Designing a minibinder against a Blautia PucR helix-turn-helix protein

The target is the PucR C-terminal helix-turn-helix domain-containing protein from Blautia.

Target sequence, possibly a single domain of the protein: MHGRLYGSHEKFCGRKQRSGDLCSGPRHDTAGYGRHTCAVSYTIELIRNHAHVTISHPALSVLDRYDCRNHTELKKTLKEYLNCERNYVKTAARLYIHRNSLLYRLKRIEELTGIDLDNEEIRLHLMLSYLLEE

Starting minibinder sequence: PKYKSLKELLKAKIEEAEEKGSEAKKAKLDILPLIDALFSGKGPPEEIGELSEEDLELIKKIREIFEEKDVESMEEFEEFMEEFIEKLKELLQ

A model of the two together, with the target as the first chain:
């Protein structure tokens, strides 16, 4: 955790009081990867309210169109892969597919989009893009 | 329907991929969207209409070959795919 969330009733700006009632910090007992902390939700809303250009990664649109045409689930597969921290076994289990099918889908994703999934900045951009669709 | 069976559809796809010359390895990967859709139970390809009992048995055999061993890396996957296509061609003879 690199930062703190401040709610409407408390501020961290040289003052001793904090507004922690509106937001919670990271949740250590949360098992789900799709859950958002209050800080993440607040950040996403700020981006939505102030963005004047599309900031979502175009790969999501590419995959969406491909999936629609071919009746595939590459966009969903990429989302789960990132949420599972690029773990093949965990991702395949969540998608209810064999590991070999996952590897095939990941290869297709990279071929169609030209992205390098080992690049951490690209992964951050993609994850932000998925959050903005929520 | 353009094809009377899944076997005829797969033979045509493999033949088409092999005719592409230097892009044959990439074209062989284009067969897998069809295979993945069939494993997922999303219904028959439009080119066939309905899947027969023979088509369902073929899908089962293809799945057995595809899932025969767990591939652990993308590098191993590319070698595995060449093996898979050759076994698929033998199955379709």
């Amino acid at each position: 955790m690199h930062g703190r969330l401040y709610g409407s009733h408390e501020k961290f700006c040289g003052r001793k009081q904090r507004s922690g009632d509106l937001c919670s910090g990271p949740r250590h007992d949360t098992a789900g990867y799709g859950r958002h902390t209050c800080a993440v939700s607040y950040t996403i809303e700020l981006i939505r309210n102030h963005a004047h250009v599309t900031i979502s990664h175009p790969a999501l649109s590419v995959l969406d169109r491909y999936d629609c045409r071919n009746h595939t689930e590459l966009k969903k597969t990429l989302k789960e892969y990132l949420n599972c921290e690029r773990n093949y076994v965990k991702t395949a289990a969540r998608l209810y597919i064999h590991r070999n099918s996952l590897l095939y889908r990941l290869k297709r994703i990279e071929e169609l989009t030209g992205i390098d999934l080992d690049n951490e900045e690209i992964r951050l951009h993609l994850m932000l893009s998925y959050l903005l669709e929520e | 329907p353009k094809y009377k069976s899944l076997k005829e559809l797969l033979k045509a796809k493999i033949e088409e991929a092999e005719e592409k010359g230097s892009e044959a390895k990439k074209a062989k990967l284009d067969i897998l969207p069809l295979i993945d859709a069939l494993f997922s139970g999303k219904g028959p390809p439009e080119e066939i209409g309905e899947l027969s009992e023979e088509d369902l048995e073929l899908i089962k055999k293809i799945r057995e070959i595809f899932e025969e061993k767990d591939v652990e890396s993308m590098e191993e996957f590319e070698e595995f795919m060449e093996e898979f296509i050759e076994k698929l061609k033998e199955l379709l003879q």

Every structure and binding outcome described here is a computational prediction, not a measurement.

Trial 1. Would D30W/E78Y, in binder helices 2 and 4, be expected to raise or lower binding relative to the starting design, the initial reference? Result: Lower it greatly, most likely. In the reference, binder D30 and E78 form salt bridges with target R108 and K107. With aromatic rings in their place, the binder cannot be reliably placed on the target. Lost charge pairing is a plausible cause, though the two mutations cannot be judged separately.

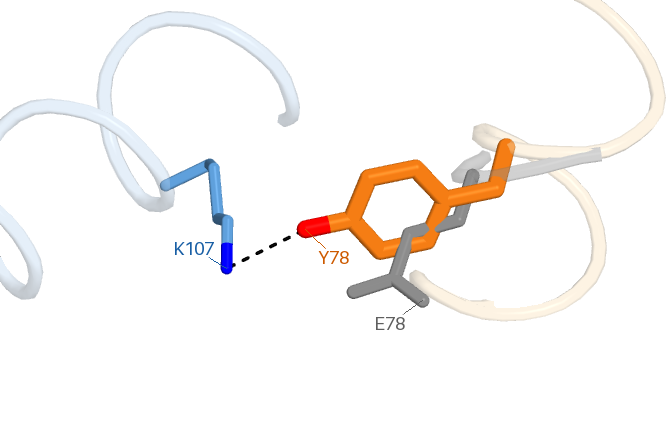
E78Y is shown near target K107, with the old side chain gray, the new one orange and the target's residues blue. Here and below, any dashes link polar atoms that lie close in one sampled model; some don't hold up in repeat predictions, and the text doesn't count them.

Trial 2. How does the M74S variant, altered in helix 4, bind compared with the reference? Result: It is predicted to bind more weakly. Binder M74 lies against target L103 and K107, whereas the short serine finds no lasting partner. Binder L29 also loses touch with target K107, so reduced nonpolar contact may be what costs this design.

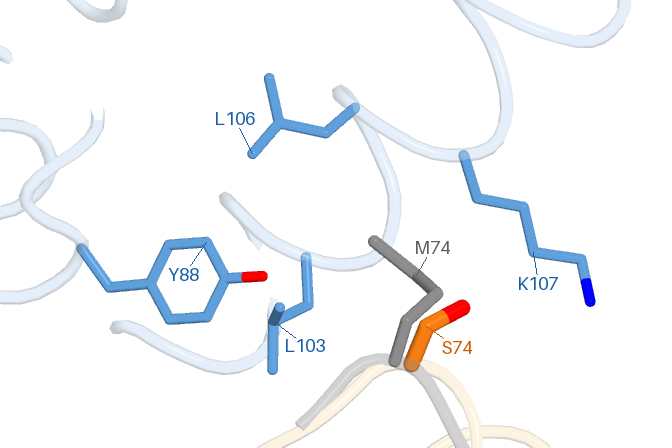
M74S is shown with target Y88, L103, L106 and K107.

Trial 3. Does A37V/G43P, in helix 2 and the following loop, help or harm binding? Result: It helps, according to the prediction. Binder A37 has no persistent target contact, but the larger valine reaches target H71. Position 43 has none before or after, although proline may stiffen the loop. Either mutation could be responsible, and both pass into the new reference.

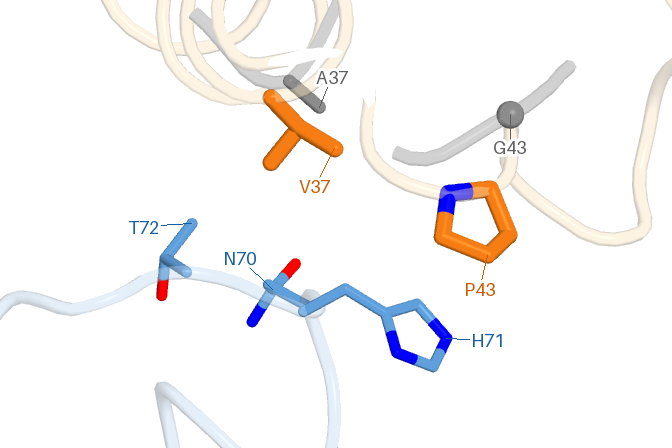
A37V/G43P is shown with target N70, H71 and T72.

Trial 4. Would E72D, in the loop before helix 4, be expected to raise or lower binding? Result: Neither; binding would likely stay about the same. Both acids form a salt bridge with target R99, which suggests that this pairing tolerates a shorter side chain. The reference keeps E72.

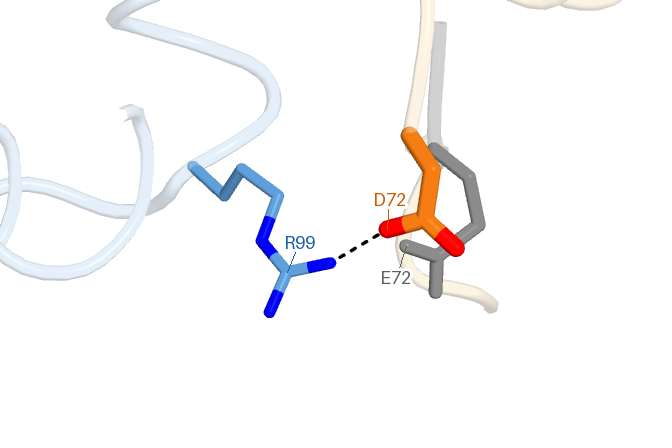
E72D is shown beside target R99.

Trial 5. How does binding compare with the reference when the loop after helix 2 carries I48L? Result: It is predicted to be tighter. Neither side chain holds a contact with the target, so the effect appears indirect. Binder D30 gains a hydrogen bond to target Y66 and settles against R108, while the backbone of binder I31 hydrogen-bonds to target Y104 and binder P33 leaves that ring. Leucine's different branching may adjust how helix 2 sits. I48L joins the reference.

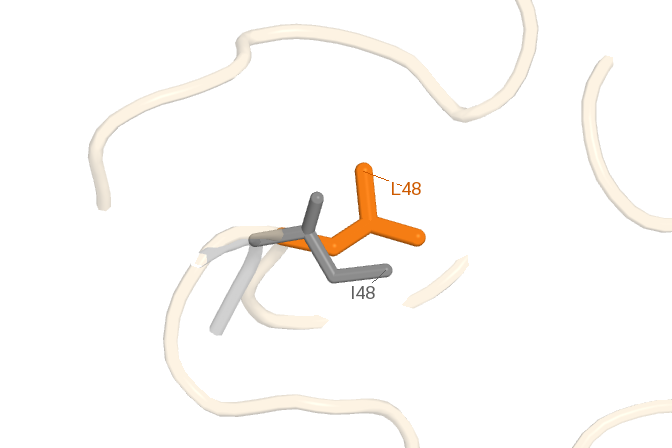
I48L is shown with no target residue near enough to draw.

Trial 6. Is P33G, in helix 2, a help or a harm to binding? Result: A help, as modelled. In the current reference, binder P33 rests on target N70 and T72, whereas glycine only grazes Y104. Binder L29 trades a backbone hydrogen bond to target Y104 for packing against Y104, K107 and R108, and binder D30 gives up its newly gained contacts. Removing the rigid proline may let the helix seat L29 more fully. P33G is carried forward.

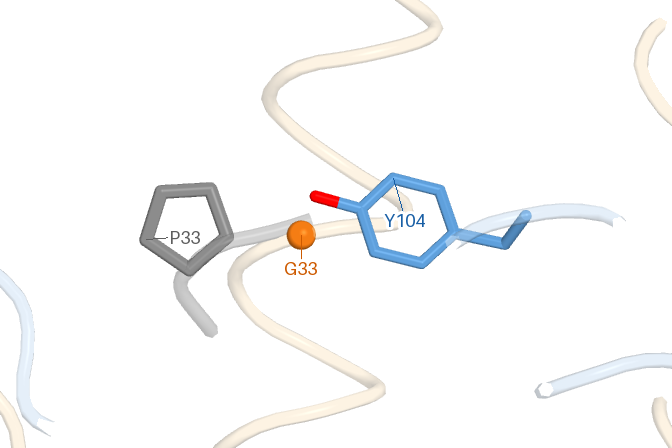
P33G is shown with target Y104, the old binder laid onto the new pose.

Trial 7. Should S22P, in the loop before helix 2, raise or lower binding relative to the reference? Result: Neither; predicted binding is about the same. Serine and proline both lack a stable contact with the target, and any stiffening of this loop seems to matter little. S22 stays.

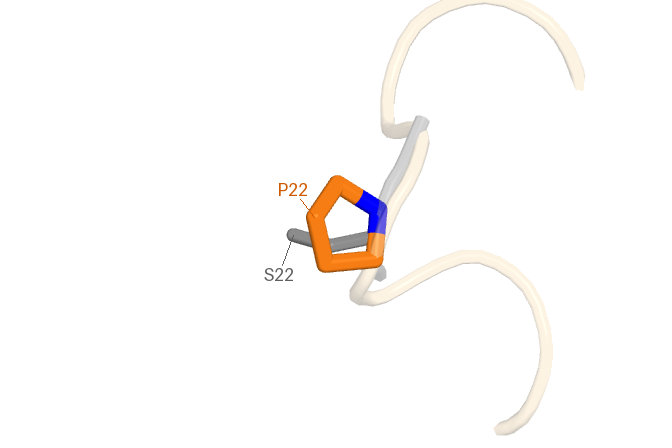
S22P is shown without target residues, none being close enough.

Trial 8. How does the L32V/E67F variant, altered in helices 2 and 3, bind compared with the reference? Result: More weakly, by the prediction. Binder positions 32 and 67 still meet target Y104 and H98, respectively. However, the salt bridge from binder E72 to target R99 disappears, as does the packing of binder D36 and F66 against target R105 and S101. A new hydrogen bond from binder D36 to target S101 apparently fails to compensate. Neither mutation can be singled out.

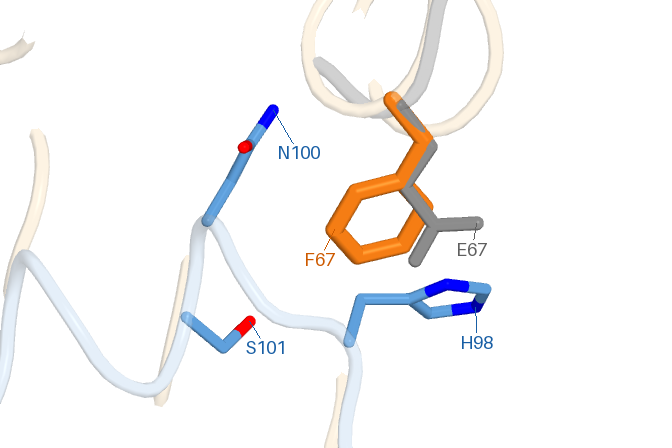
E67F is shown with target H98, N100 and S101.

Trial 9. Does L32S alone help or harm binding? Result: It is predicted to harm it. This helix 2 position still touches target Y104, but binder F77 loses contact with target K107. A small polar serine probably covers the tyrosine ring less well than leucine does.

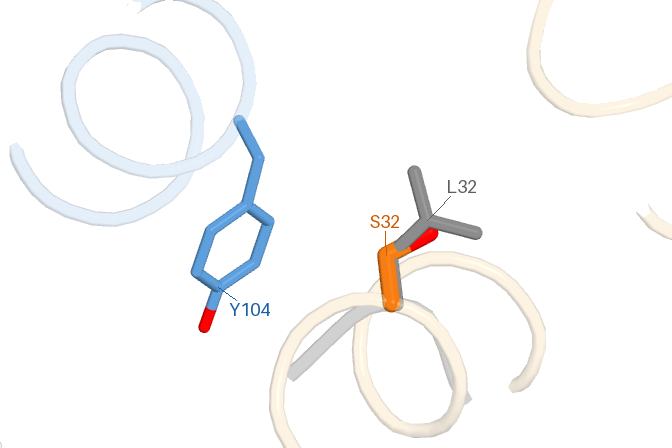
L32S is shown beside target Y104.

Trial 10. Would L32W/E67S, in helices 2 and 3, be expected to raise or lower binding? Result: Lower it, most likely. Tryptophan keeps the contact with target Y104, but serine only brushes H98, where glutamate rested. Binder V71 loses its backbone hydrogen bond and packing with target N100, and binder F77 leaves target K107. Binder D36 and F66 gain contacts with target S101 and H98, respectively. The mutations are not separated here, but the variants at position 32 together suggest that leucine's shape matters beyond simply reaching the ring.

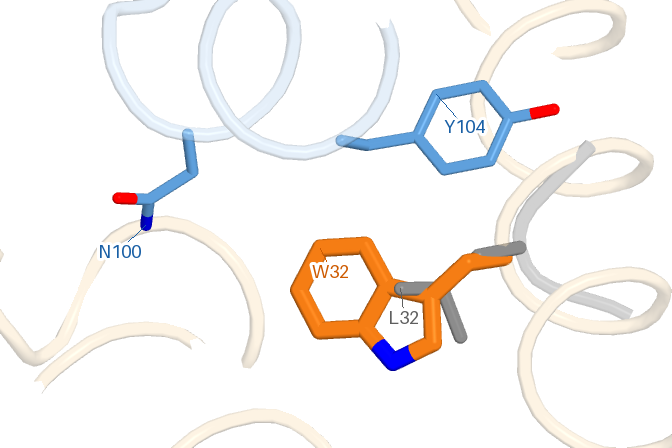
L32W is shown with target N100 and Y104.

Trial 11. How does the D36S variant, altered in helix 2, compare with the reference? Result: Its computed binding is weaker. Binder D36 lies against target Y104 and R105 and forms a salt bridge with the arginine. Serine retains only the Y104 contact. The missing charge pair probably outweighs a new contact between binder K42 and target H71.

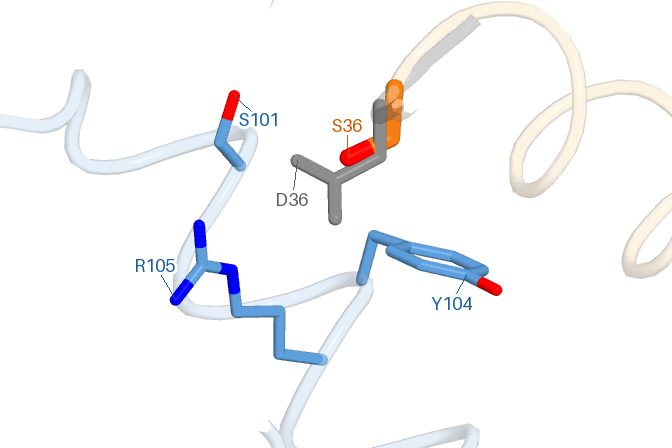
D36S is shown with target S101, Y104 and R105.

Trial 12. Does S73D, in the loop before helix 4, help or harm binding? Result: Neither, really, in the prediction. Both side chains merely skim target Y88 and L103, and the added charge gains no salt bridge. The mutation is not kept.

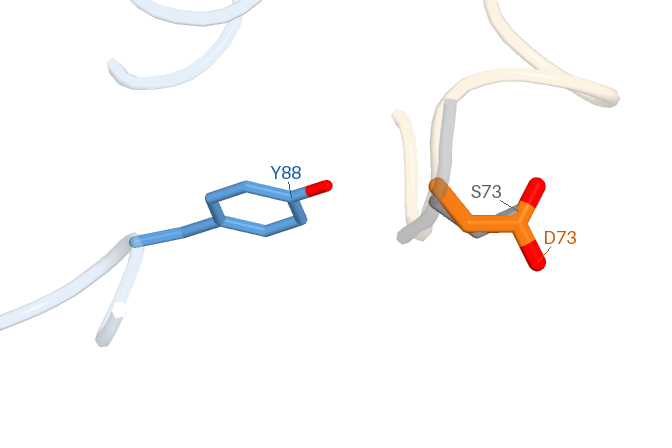
S73D is shown near target Y88.

Trial 13. Would V71N/F77D, in that same loop and helix 4, be expected to raise or lower binding? Result: Lower it, most likely. Binder N71 keeps valine's backbone hydrogen bond to target N100 and its contact with L103, but no longer nestles against N100. Binder F77 spans target L103, Y104 and K107, while aspartate reaches only K107. Binder D70 also loses its hydrogen bond to target H98, though binder K42 now touches target E73. Polar replacements probably suit this largely nonpolar patch poorly, but each mutation's share is unknown.

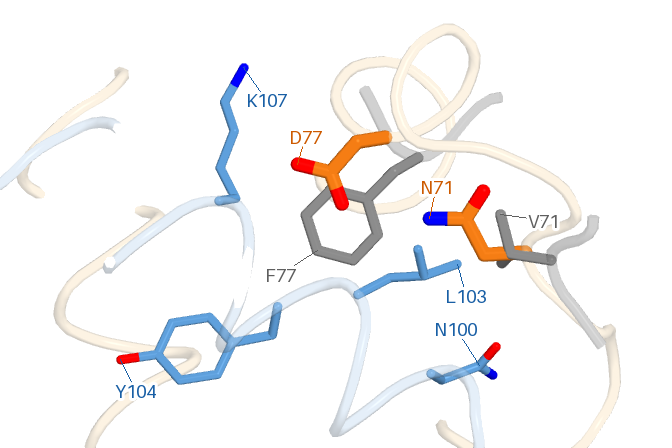
V71N/F77D is shown with target N100, L103, Y104 and K107.

Trial 14. How does the design bind with D70N in the loop after helix 3? Result: It is predicted to bind much as the reference does. Asparagine preserves the hydrogen bond to target H98 and loses the contact with R99, so a negative charge seems dispensable here. The reference retains D70.

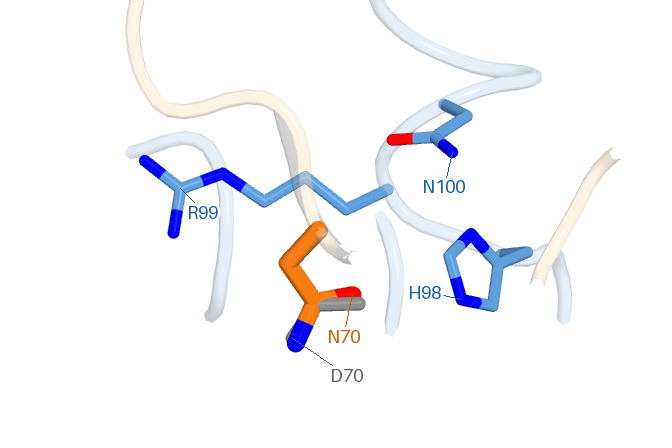
D70N is shown with target H98, R99 and N100.

Trial 15. Does M74S help or harm now that the reference carries A37V/G43P/I48L/P33G? Result: Neither, really, as computed. In helix 4, binder M74 now leans on target L106 and K107, and serine replaces that packing with a hydrogen bond to K107. This bond, absent in trial 2, may explain why the same mutation fares differently in a different background. M74 stays.

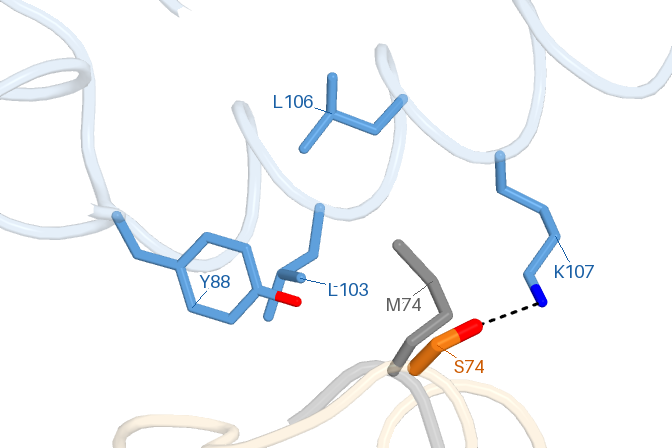
M74S is shown among target Y88, L103, L106 and K107.

Trial 16. Would L29F, in helix 2, be expected to raise or lower binding? Result: Neither; it would likely leave binding about unchanged. Like leucine, phenylalanine touches target Y104, K107, R108 and E111, although the backbone hydrogen bond to R108 is lost. The site appears to accept either hydrophobic side chain. The reference keeps L29.

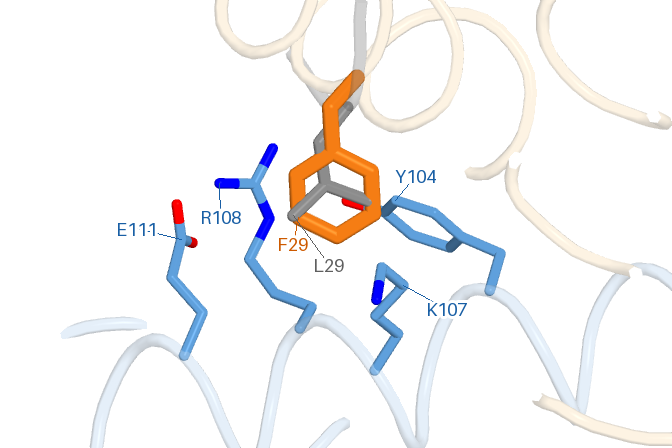
L29F is shown with target Y104, K107, R108 and E111.

Trial 17. How does the D36L variant, altered in helix 2, bind compared with the reference? Result: It is predicted to bind far more weakly. Leucine still touches target Y104, but the salt bridge and packing with R105 vanish, and the binder shifts on the target. Serine loses the same contacts at a smaller cost, so placing a bulkier nonpolar group beside the arginine probably adds a penalty of its own.

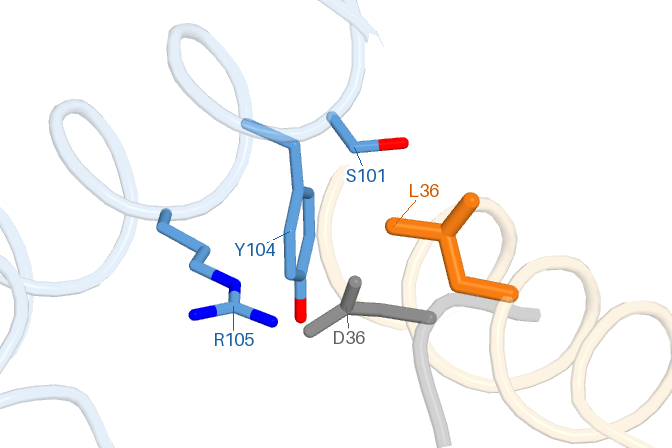
D36L is shown with target S101, Y104 and R105.

The best design overall is the one from trial 6, which carries P33G/A37V/G43P/I48L. It is predicted to bind far better than the starting design, and its interface is modelled with confidence.

Final sequence: PKYKSLKELLKAKIEEAEEKGSEAKKAKLDILGLIDVLFSGKPPPEELGELSEEDLELIKKIREIFEEKDVESMEEFEEFMEEFIEKLKELLQ

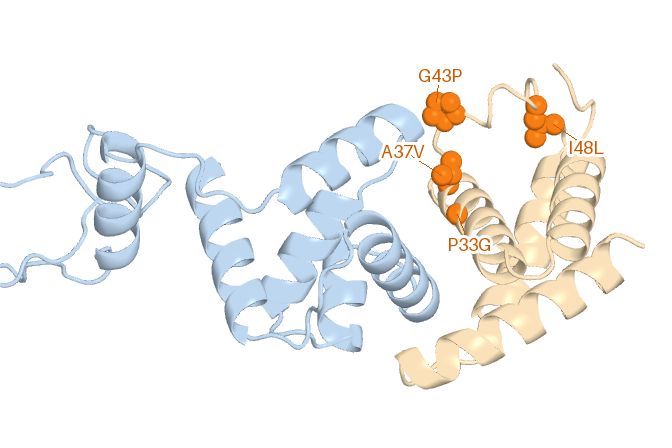
The whole final complex is shown with the target pale blue, the binder pale orange and the side chains that differ from the start as orange spheres.

What does this target want from a binder? The predictions favor nonpolar cover for the target helix around L103, Y104 and K107, with acids placed to meet the nearby arginines. Binder L29, L32 and F77 supply much of that cover. Position 29 accepts leucine or phenylalanine, while position 32 does best with leucine among the variants tried. The clearest need for an acid is at binder D36, opposite target R105. Binder D30 pairs with target R108, and either acid at binder position 72 pairs with target R99.

Beside that patch, the backbones of binder F66, K69 and V71 hydrogen-bond to target N100, which binder F80 also touches. Target H98 meets binder E67 and takes a hydrogen bond from either aspartate or asparagine at binder position 70. None of the retained mutations is a main contact in the final interface, so their benefit probably comes from how they position helix 2 and its neighboring loop.

The predictions argue against serine or, especially, leucine at binder position 36, and against serine at 32. They also disfavor the pairs L32V/E67F, L32W/E67S and V71N/F77D, and strongly disfavor D30W/E78Y. Methionine is the safer choice at 74, where serine is tolerated only in the improved background.